The target is a LuxR family transcriptional regulator from Nocardioides.

Target sequence: MTLAISEPRAHLPVRRLDRLSRRELEVLELIAEGFSNAAIAAELYVAGKTVETVCSNIFRKLELHPSDHVNRRVLAVLVLLRETAS

Starting antibody Fv, with heavy (HC) and light (LC) chains each numbered sequentially: VH: EVQLVESGGGLVQPGRSLRLSCTASGFTPGINIISWVRQAPGKGLEWVAEIIIIGGKKYTEYAESVKGRFTISRDDSKSIVYLQMNSLRTEDTALYYCTRLTFRPARNPEEKDQSGMVWGKGTTVTVSS VL: DIQMTQSPSSVSASVGDRVTITCRASQSVGIDLNWYQQKPGKAPKLLIYAASNLQSGVPSRFSGSGSGTDFTLTISSLQPEDFASYFCQQYYRSPMTFGGGTKVEME

In silico complex, binder last:
């Protein structure tokens, strides 16, 4: 709690969304809109395998590991909503 | 139809300021990234600054060569992106382009923004004594 | 920053020749790579987006291939209007960065 003083930007925690590429951010937005992977591929004019790879990269970069207890797509959307909440 | 129209360039002395404007129409759903890219005479293209809108929030980034001197901002009500250029130097002399990047291509066949990358025609900034 | 290394820096070629230009990224950019044509005094004209997609209105003699770090622009049969400079550009992350360019000139 002693971090009230102004510090160079390099010392502050980076938001998790800052780890994503621009295409990864767009795909995450489409996931949040409820699109399936097939719908995302159609919307962005990319191959389905490209969407699968982008989704895997999103989960890895957000440190969302496979689990029988959670849905990684839902968790990724929650990160988006929390970090872009006004 | 997507058009990017830059304005505000001119001849100024070192140390002075200019504000460039980029007027855009036809924003698409999803992420829209507005960038300023410049090209000095006889040189390559150099990214200068960008503003990204994600979930209603605005995020900005700057090239190291302009950080602290230039500020990018957006007036949502007018669909205008500004580049405020302070403490201008002769090495800032260039043709300044506004670009817009999206990932959802335009669906109207008469719009030529299928790639999601649109360039304006540029506005010239000359900084000299 | 992601460095874009483009080769060759220039090509002397004749009408009808096949021209190949390469671009290498210092780290993976996925498919987030564009190819442009630029003539003196003009804004860059987009040819290829997302590594391999032909922009509307661009002749089919232009093609792009690659993903990750290695990308190629090919002009299958050079035409007189194709003598120009060509650039690659990544938009995977900020800052977007450009290759150094390849000037294609008449032999």
């Amino acid at each position: 709690m002693t971090l009230a003083i102004s510090e160079p930007r390099a010392h502050l925690p980076v938001r998790r969304l800052d780890r994503l590429s621009r295409r990864e951010l767009e795909v995450l937005e489409l996931i949040a809109e409820g699109f399936s992977n097939a719908a995302i591929a159609a919307e962005l004019y990319v191959a389905g395998k490209t969407v699968e790879t982008v989704c895997s990269n999103i989960f890895r970069k957000l440190e969302l590991h496979p689990s029988d207890h959670v849905n990684r797509r839902v968790l990724a959307v929650l990160v988006l909503l929390r970090e872009t909440a006004s | 139809e997507v058009q990017l129209v830059e304005s505000g360039g001119g001849l100024v002395q070192p140390g002075r300021s200019l504000r460039l404007s980029c007027t855009a129409s036809g924003f698409t759903p999803g992420i829209n990234i507005i960038s300023w890219v410049r090209q000095a005479p006889g040189k390559g293209l150099e990214w200068v600054a960008e503003i990204i809108i994600i979930g209603g929030k605005k995020y900005t980034e700057y090239a190291e060569s302009v950080k602290g001197r230039f500020t990018i901002s957006r007036d949502d009500s007018k669909s205008i992106v500004y580049l405020q250029m302070n403490s201008l130097r002769t090495e800032d002399t260039a043709l300044y382009y506004c670009t817009r990047l999206t990932f959802r291509p335009a669906r109207n066949p008469e719009e030529k923004d299928q790639s999601g990358m649109v360039w304006g025609k540029g506005t010239t900034v000359t900084v000299s004594s | 920053d992601i460095q874009m290394t483009q080769s060759p820096s220039s090509v002397s070629a004749s009408v009808g020749d096949r021209v190949t230009i390469t671009c290498r990224a210092s780290q993976s950019v996925g498919i987030d790579l564009n190819w442009y044509q630029q003539k003196p005094g003009k804004a860059p004209k987009l040819l290829i987006y997302a590594a391999s997609n032909l922009q509307s209105g661009v002749p089919s003699r232009f093609s792009g291939s690659g993903s990750g770090t290695d990308f190629t622009l090919t002009i299958s049969s050079l035409q007189p209007e194709d003598f120009a400079s060509y650039f690659c550009q990544q938009y995977y992350r900020s800052p977007m960065t450009f290759g150094g360019g390849t000037k294609v000139e008449m032999e």

All structures and binding effects described here are computed, not measured.

## Round 1: LC Y91V

LC Y91, in CDR-L3, only grazes target R22 and R23. With valine there, the design is far less likely to bind, by the model, and the starting design remains the parent, the best variant so far. No reliable pose emerges, and the tyrosine's slight contacts do not explain so large a loss.

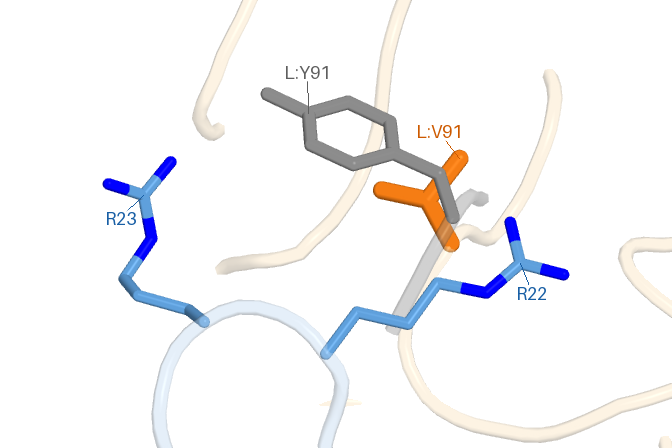
LC Y91V overlaid on the parent's pose near target R22 and R23, with the old side chain gray, the new one orange and target residues blue. These views use one predicted model apiece and draw its polar contacts as dashes; the discussion ignores those that don't recur across predictions.

## Round 2: HC P105R

HC P105, in CDR-H3, rests against target Y45. The model finds the arginine variant more likely to bind, and it becomes the parent. HC R105 keeps the Y45 contact and adds a backbone-to-backbone hydrogen bond with target E43. Proline has no backbone NH and restricts the loop, so its removal may matter more than the added charge.

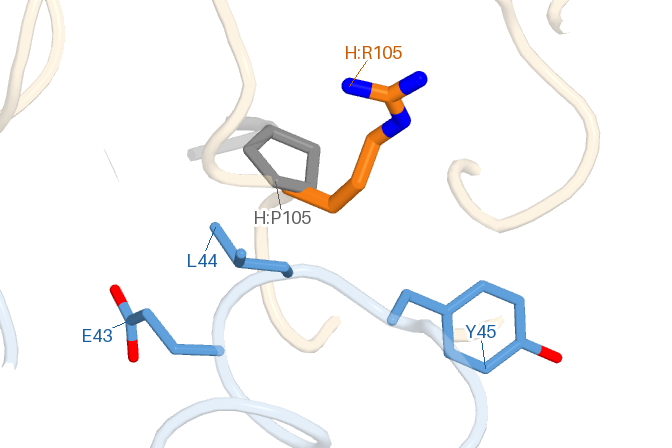
HC P105R with target E43, L44 and Y45.

## Round 3: HC R104S

HC R104 lies against target E26, L30 and E43 and forms salt bridges with E26 and E33. Serine makes predicted binding much less likely, so the parent stays. It scarcely reaches target E43, L44 and Y45. HC R105 takes over the salt bridges and the L30 contact but loses its backbone bond to E43, suggesting that a neighbor cannot fill in without cost.

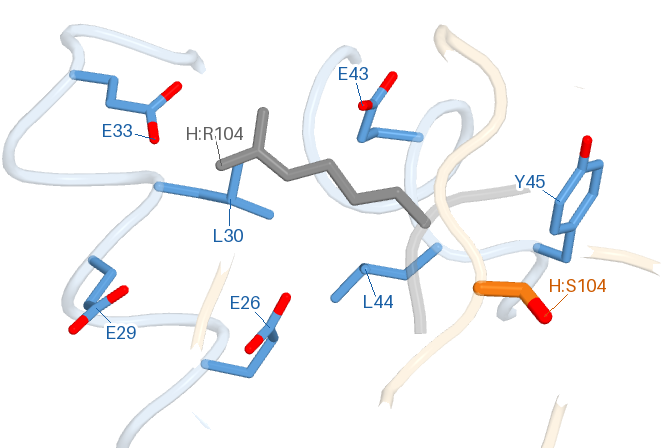
HC R104S among target E26, L30, E33 and E43.

## Round 4: HC F103Y

In CDR-H3, HC F103 nestles against target R22, R23 and E26. By the model, the tyrosine variant is far less likely to bind, and it is dropped. The new ring touches the same three residues, so the contacts leave the loss unexplained. One possibility is that the site poorly accommodates the extra hydroxyl.

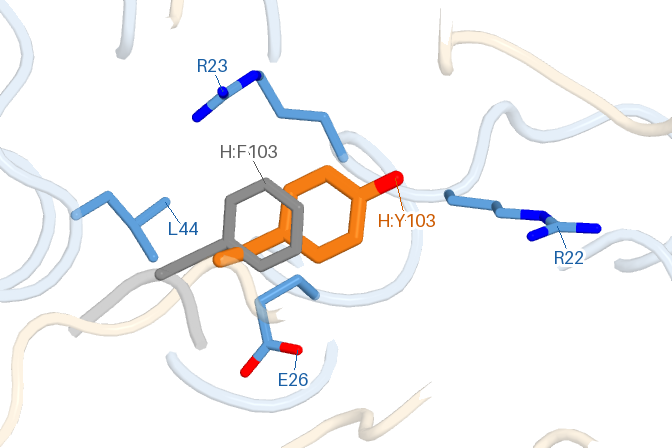
HC F103Y beside target R22, R23 and E26.

## Round 5: HC G55R + HC Y59H

Both positions are in CDR-H2, where HC G55 brushes target E29 and HC Y59 brushes target E83 and T84. Together the changes give a design the model rates more likely to bind, and both are carried forward. HC R55 forms a salt bridge with E29 and lies against target L80 and T84, while HC H59 just reaches target R15. The arginine's charge and reach seem well suited here, but neither change is tested alone.

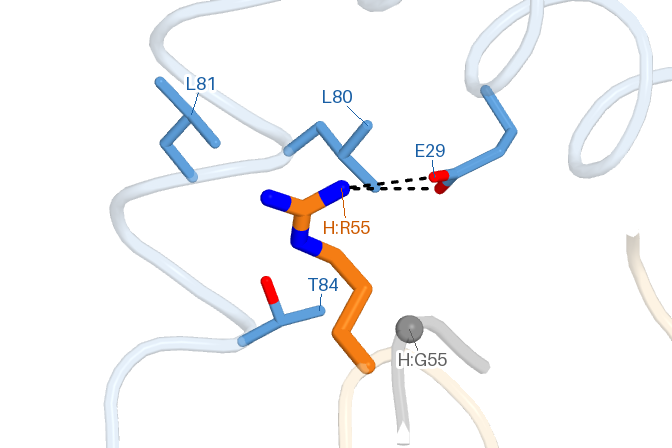
HC G55R with target E29, L80, L81 and T84.

## Round 6: LC D32M

LC D32, in CDR-L1, sits against target R23 and forms a salt bridge with it. Binding is far less likely with methionine, according to the model, and the aspartate stays. The variant cannot be placed on the target with confidence. A neutral side chain presumably deprives R23 of an important charge partner.

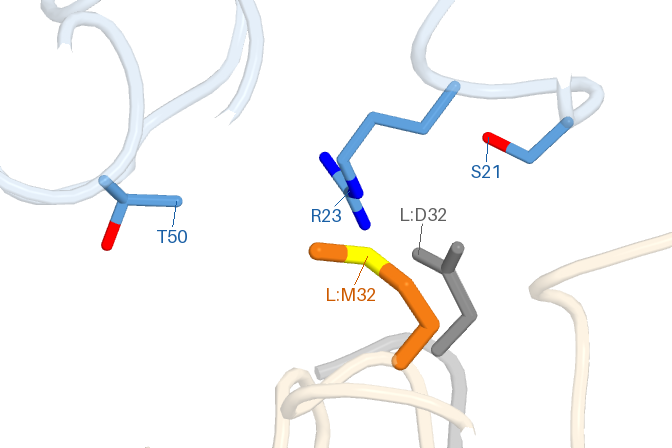
LC D32M overlaid on the parent's pose near target S21, R23 and T50.

## Round 7: HC G30D + HC R107E

In the parent, HC G30 of CDR-H1 lightly touches target E26, and HC R107 of CDR-H3 lightly touches target E43. The model judges the double variant much less likely to bind, and neither change is kept. HC D30 lands near the like charges of target E29 and E33, HC E107 holds no stable contact, and HC I31 loses its backbone hydrogen bond to E26. Repulsion from this acidic surface is a plausible cause, though the two changes cannot be separated.

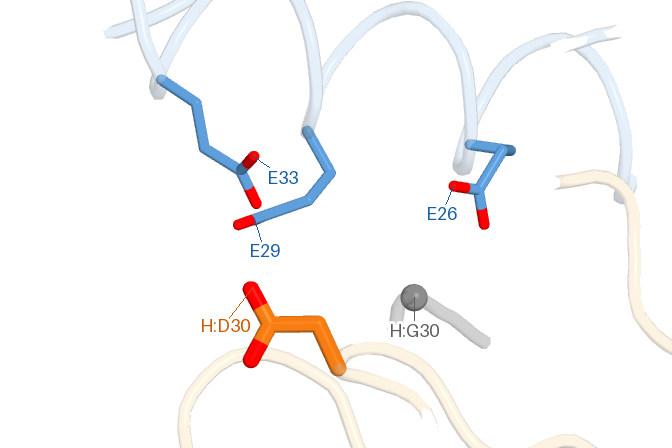
HC G30D near target E26, E29 and E33.

## Round 8: HC I31K

HC I31, in CDR-H1, leans on target L25 and E26, and its backbone hydrogen-bonds to E26. Lysine leaves the design less likely to bind in the model and is set aside. It trades those contacts for a salt bridge with target E33. Elsewhere, LC Y91 and LC R93 gain backbone bonds to target R22, but HC R55 loses its bridge to target E29. The new interactions apparently do not repay those displaced.

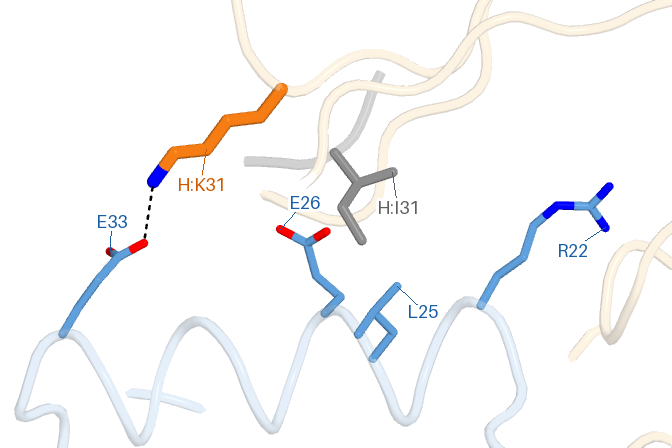
HC I31K with target R22, L25, E26 and E33.

## Round 9: LC Y91V

LC Y91 still only skims target R22 and R23, in a parent carrying HC G55R + HC Y59H + HC P105R. Here the valine variant is more likely to bind, by the model, and becomes the new parent. Valine itself hardly touches R22, but LC M96 now settles against that arginine, perhaps using room the ring has vacated. The contrast with round 1 suggests that this change depends on the rest of the design, though the contacts do not show how.

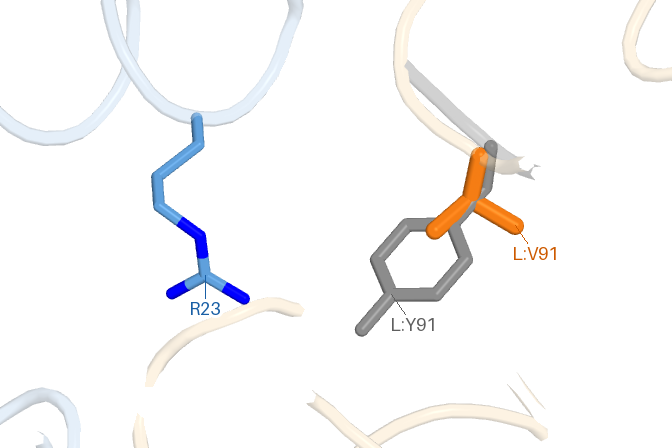
LC Y91V beside target R23.

## Round 10: LC Y92T

LC Y92, in CDR-L3, rests on target S21, hydrogen-bonds to target K61 and shares a backbone-to-backbone bond with target R22. Threonine lowers the computed likelihood of binding, so the parent stands. Of those three contacts only the backbone bond survives, probably because threonine is too short for the others. HC R55 gains a hydrogen bond to target T84, while HC R107 loses a salt bridge with target E43.

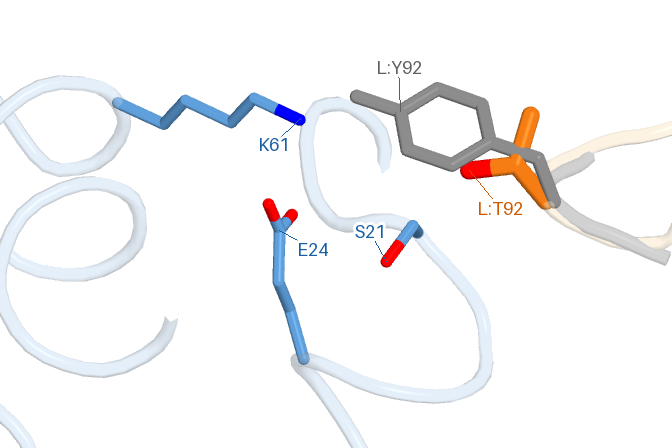
LC Y92T with target S21, E24 and K61.

## Round 11: HC F103S

This change replaces the HC F103 ring, which lies against target R22, R23 and E26, with a small polar group. The model rates the result far less likely to bind, and phenylalanine is retained. No dependable pose is found. Taken with round 4, this suggests that the site needs both bulk and a nonpolar tip.

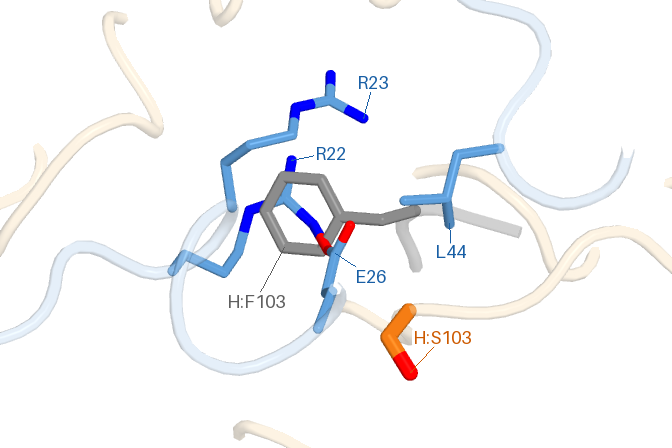
HC F103S near target R22, R23 and E26.

## Round 12: HC I33Q + HC K57E

HC I33, in CDR-H1, contacts target R22, while HC K57, in CDR-H2, lies on target T84 near the like charge of target R15. The pair leaves the design about as likely to bind, by the model, and is not adopted. HC Q33 hydrogen-bonds to R22, and HC E57 keeps the T84 contact without the charge conflict. R22 also gains contacts with HC I31 but loses its salt bridge to HC E50 and its hydrogen bond to LC S94. Gains and losses may cancel.

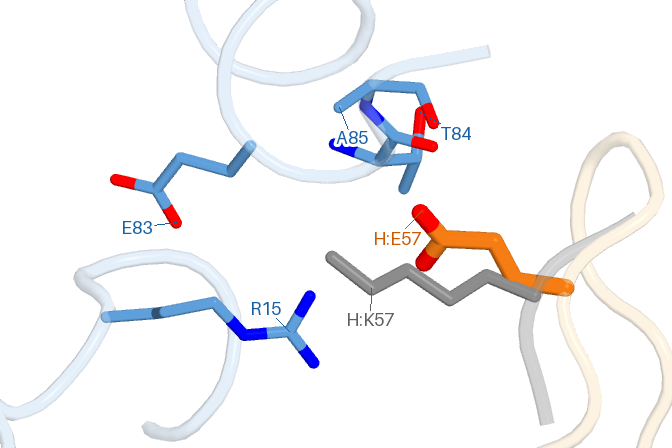
HC K57E with target R15, E83, T84 and A85.

## Round 13: HC R105Y

HC R105 touches target Y45 and bonds backbone to backbone with target E43. Predicted binding is about equally likely with tyrosine, so arginine stays. Both contacts persist, and HC R107 adds a hydrogen bond to the backbone of target A42. This supports the idea that the gain in round 2 comes from the backbone more than from charge.

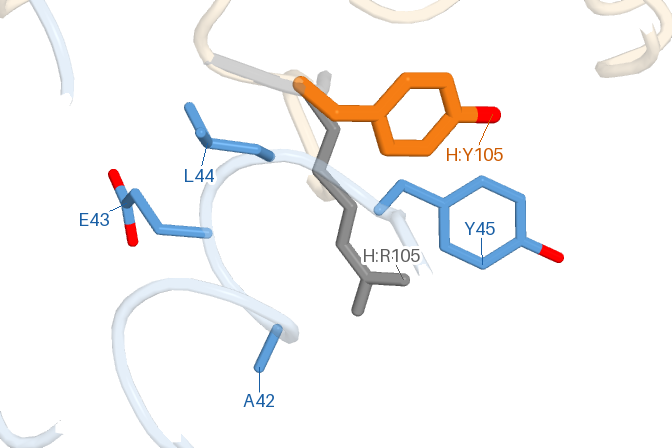
HC R105Y with target A42, E43, L44 and Y45.

## Round 14: LC N53I

In CDR-L2, LC N53 lies against target Y45 and hydrogen-bonds to its backbone. The isoleucine variant is less likely to bind, according to the model, and is discarded. It still touches Y45, but its side chain cannot make the hydrogen bond, which likely accounts for the loss.

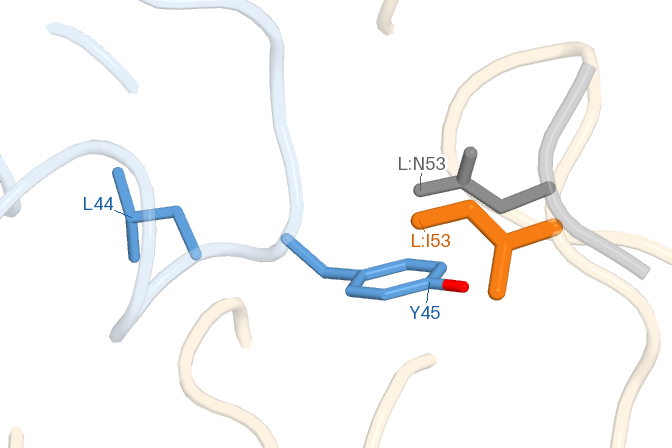
LC N53I beside target L44 and Y45.

## Round 15: HC I54V

HC I54, in CDR-H2, fits against target L25 and T84. The model sees little difference in the likelihood of binding with valine, and the parent is unchanged. The shorter side chain only brushes target L25, E29, L80 and T84, so close packing here seems to contribute little.

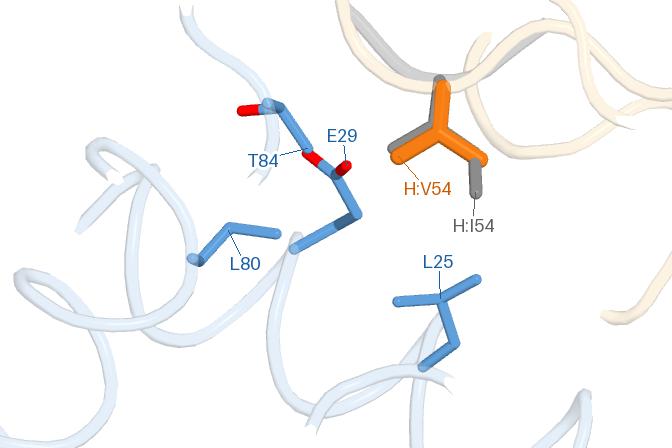
HC I54V among target L25, E29, L80 and T84.

## Round 16: LC R93L

LC R93, in CDR-L3, has no consistent target contact in the parent. With leucine the design is less likely to bind, by the model, so arginine remains. Leucine makes glancing contact with target L20 and S21, which does not explain the decline.

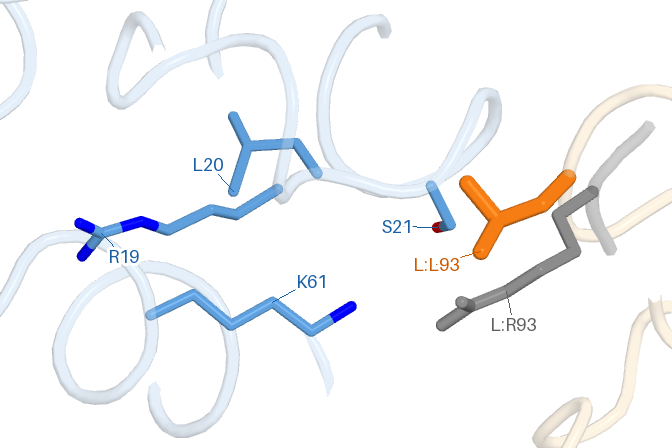
LC R93L near target R19, L20, S21 and K61.

## Round 17: HC I52Q + HC R104L

HC I52, in CDR-H2, grazes target R22. HC R104 lies across target E26, L30, E43 and L44, with salt bridges to E26 and E33. Modelled binding becomes far less likely, and both changes are dropped. HC Q52 skims target R22 and L25, while HC L104 keeps most of the packing but neither bridge. LC I31 and LC N53 also lose their packing against target T50 and Y45, respectively. The missing charge fits round 3 as an explanation, though glutamine may contribute.

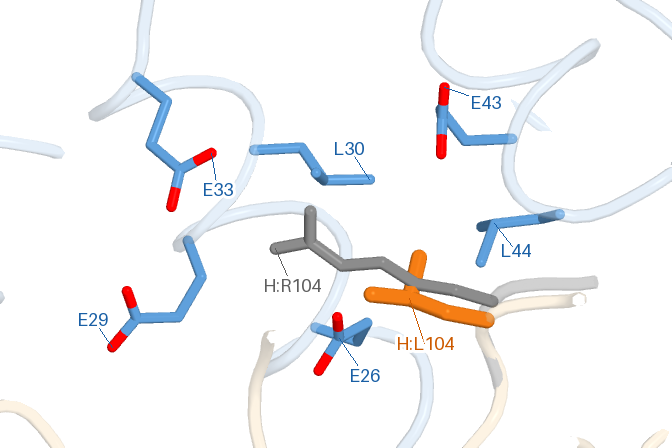
HC R104L among target E26, L30, E33, E43 and L44.

## The final design and what the target wants

The best design is the parent from round 9, carrying HC G55R + HC Y59H + HC P105R + LC Y91V. By the model, it is far more likely to bind than the start, and its interface is predicted with confidence.

Final sequence: VH: EVQLVESGGGLVQPGRSLRLSCTASGFTPGINIISWVRQAPGKGLEWVAEIIIIRGKKHTEYAESVKGRFTISRDDSKSIVYLQMNSLRTEDTALYYCTRLTFRRARNPEEKDQSGMVWGKGTTVTVSS VL: DIQMTQSPSSVSASVGDRVTITCRASQSVGIDLNWYQQKPGKAPKLLIYAASNLQSGVPSRFSGSGSGTDFTLTISSLQPEDFASYFCQQVYRSPMTFGGGTKVEME

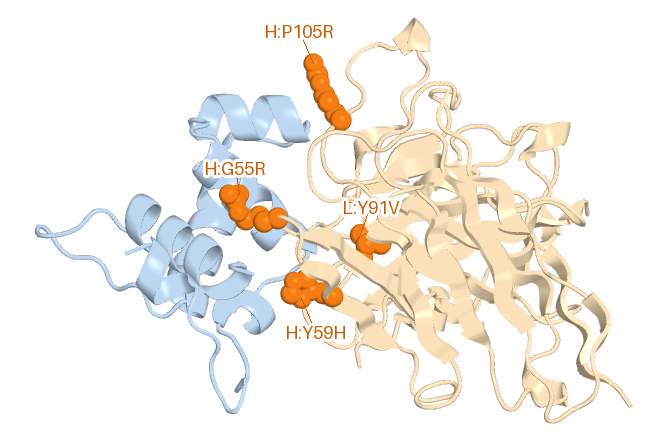
The final complex, with the target pale blue, the binder pale orange and side chains that differ from the start as orange spheres.

The predictions favor a binder that matches two oppositely charged patches. On the acidic patch, they favor arginine at HC 104 for target E26 and E33, accompanied by HC R55 at target E29 and HC R107 at target E43. HC R55 is favored as part of a pair with HC H59, which hydrogen-bonds to target R15 in the final complex. On the basic patch, acidic LC D32 meets target R23 and HC E50 meets target R22, while phenylalanine at HC 103 lies against both arginines.

Around these, the model prefers nonpolar HC I31 against target L25, the long reach of LC Y92 toward target S21 and K61, and the hydrogen-bonding amide of LC N53 at target Y45. HC 105 appears to need a backbone free to bond with target E43, and accepts arginine or tyrosine. HC 54 tolerates valine, HC I33Q + HC K57E is tolerated as a pair, and valine at LC 91 helps only in the later parent.

The predictions argue against adding acidic residues at HC 30 and HC 107 together, removing the charge at HC 104 or LC 32, and shrinking or adding a hydroxyl to HC F103. They also caution against treating a residue with few contacts, such as LC R93, as free to change.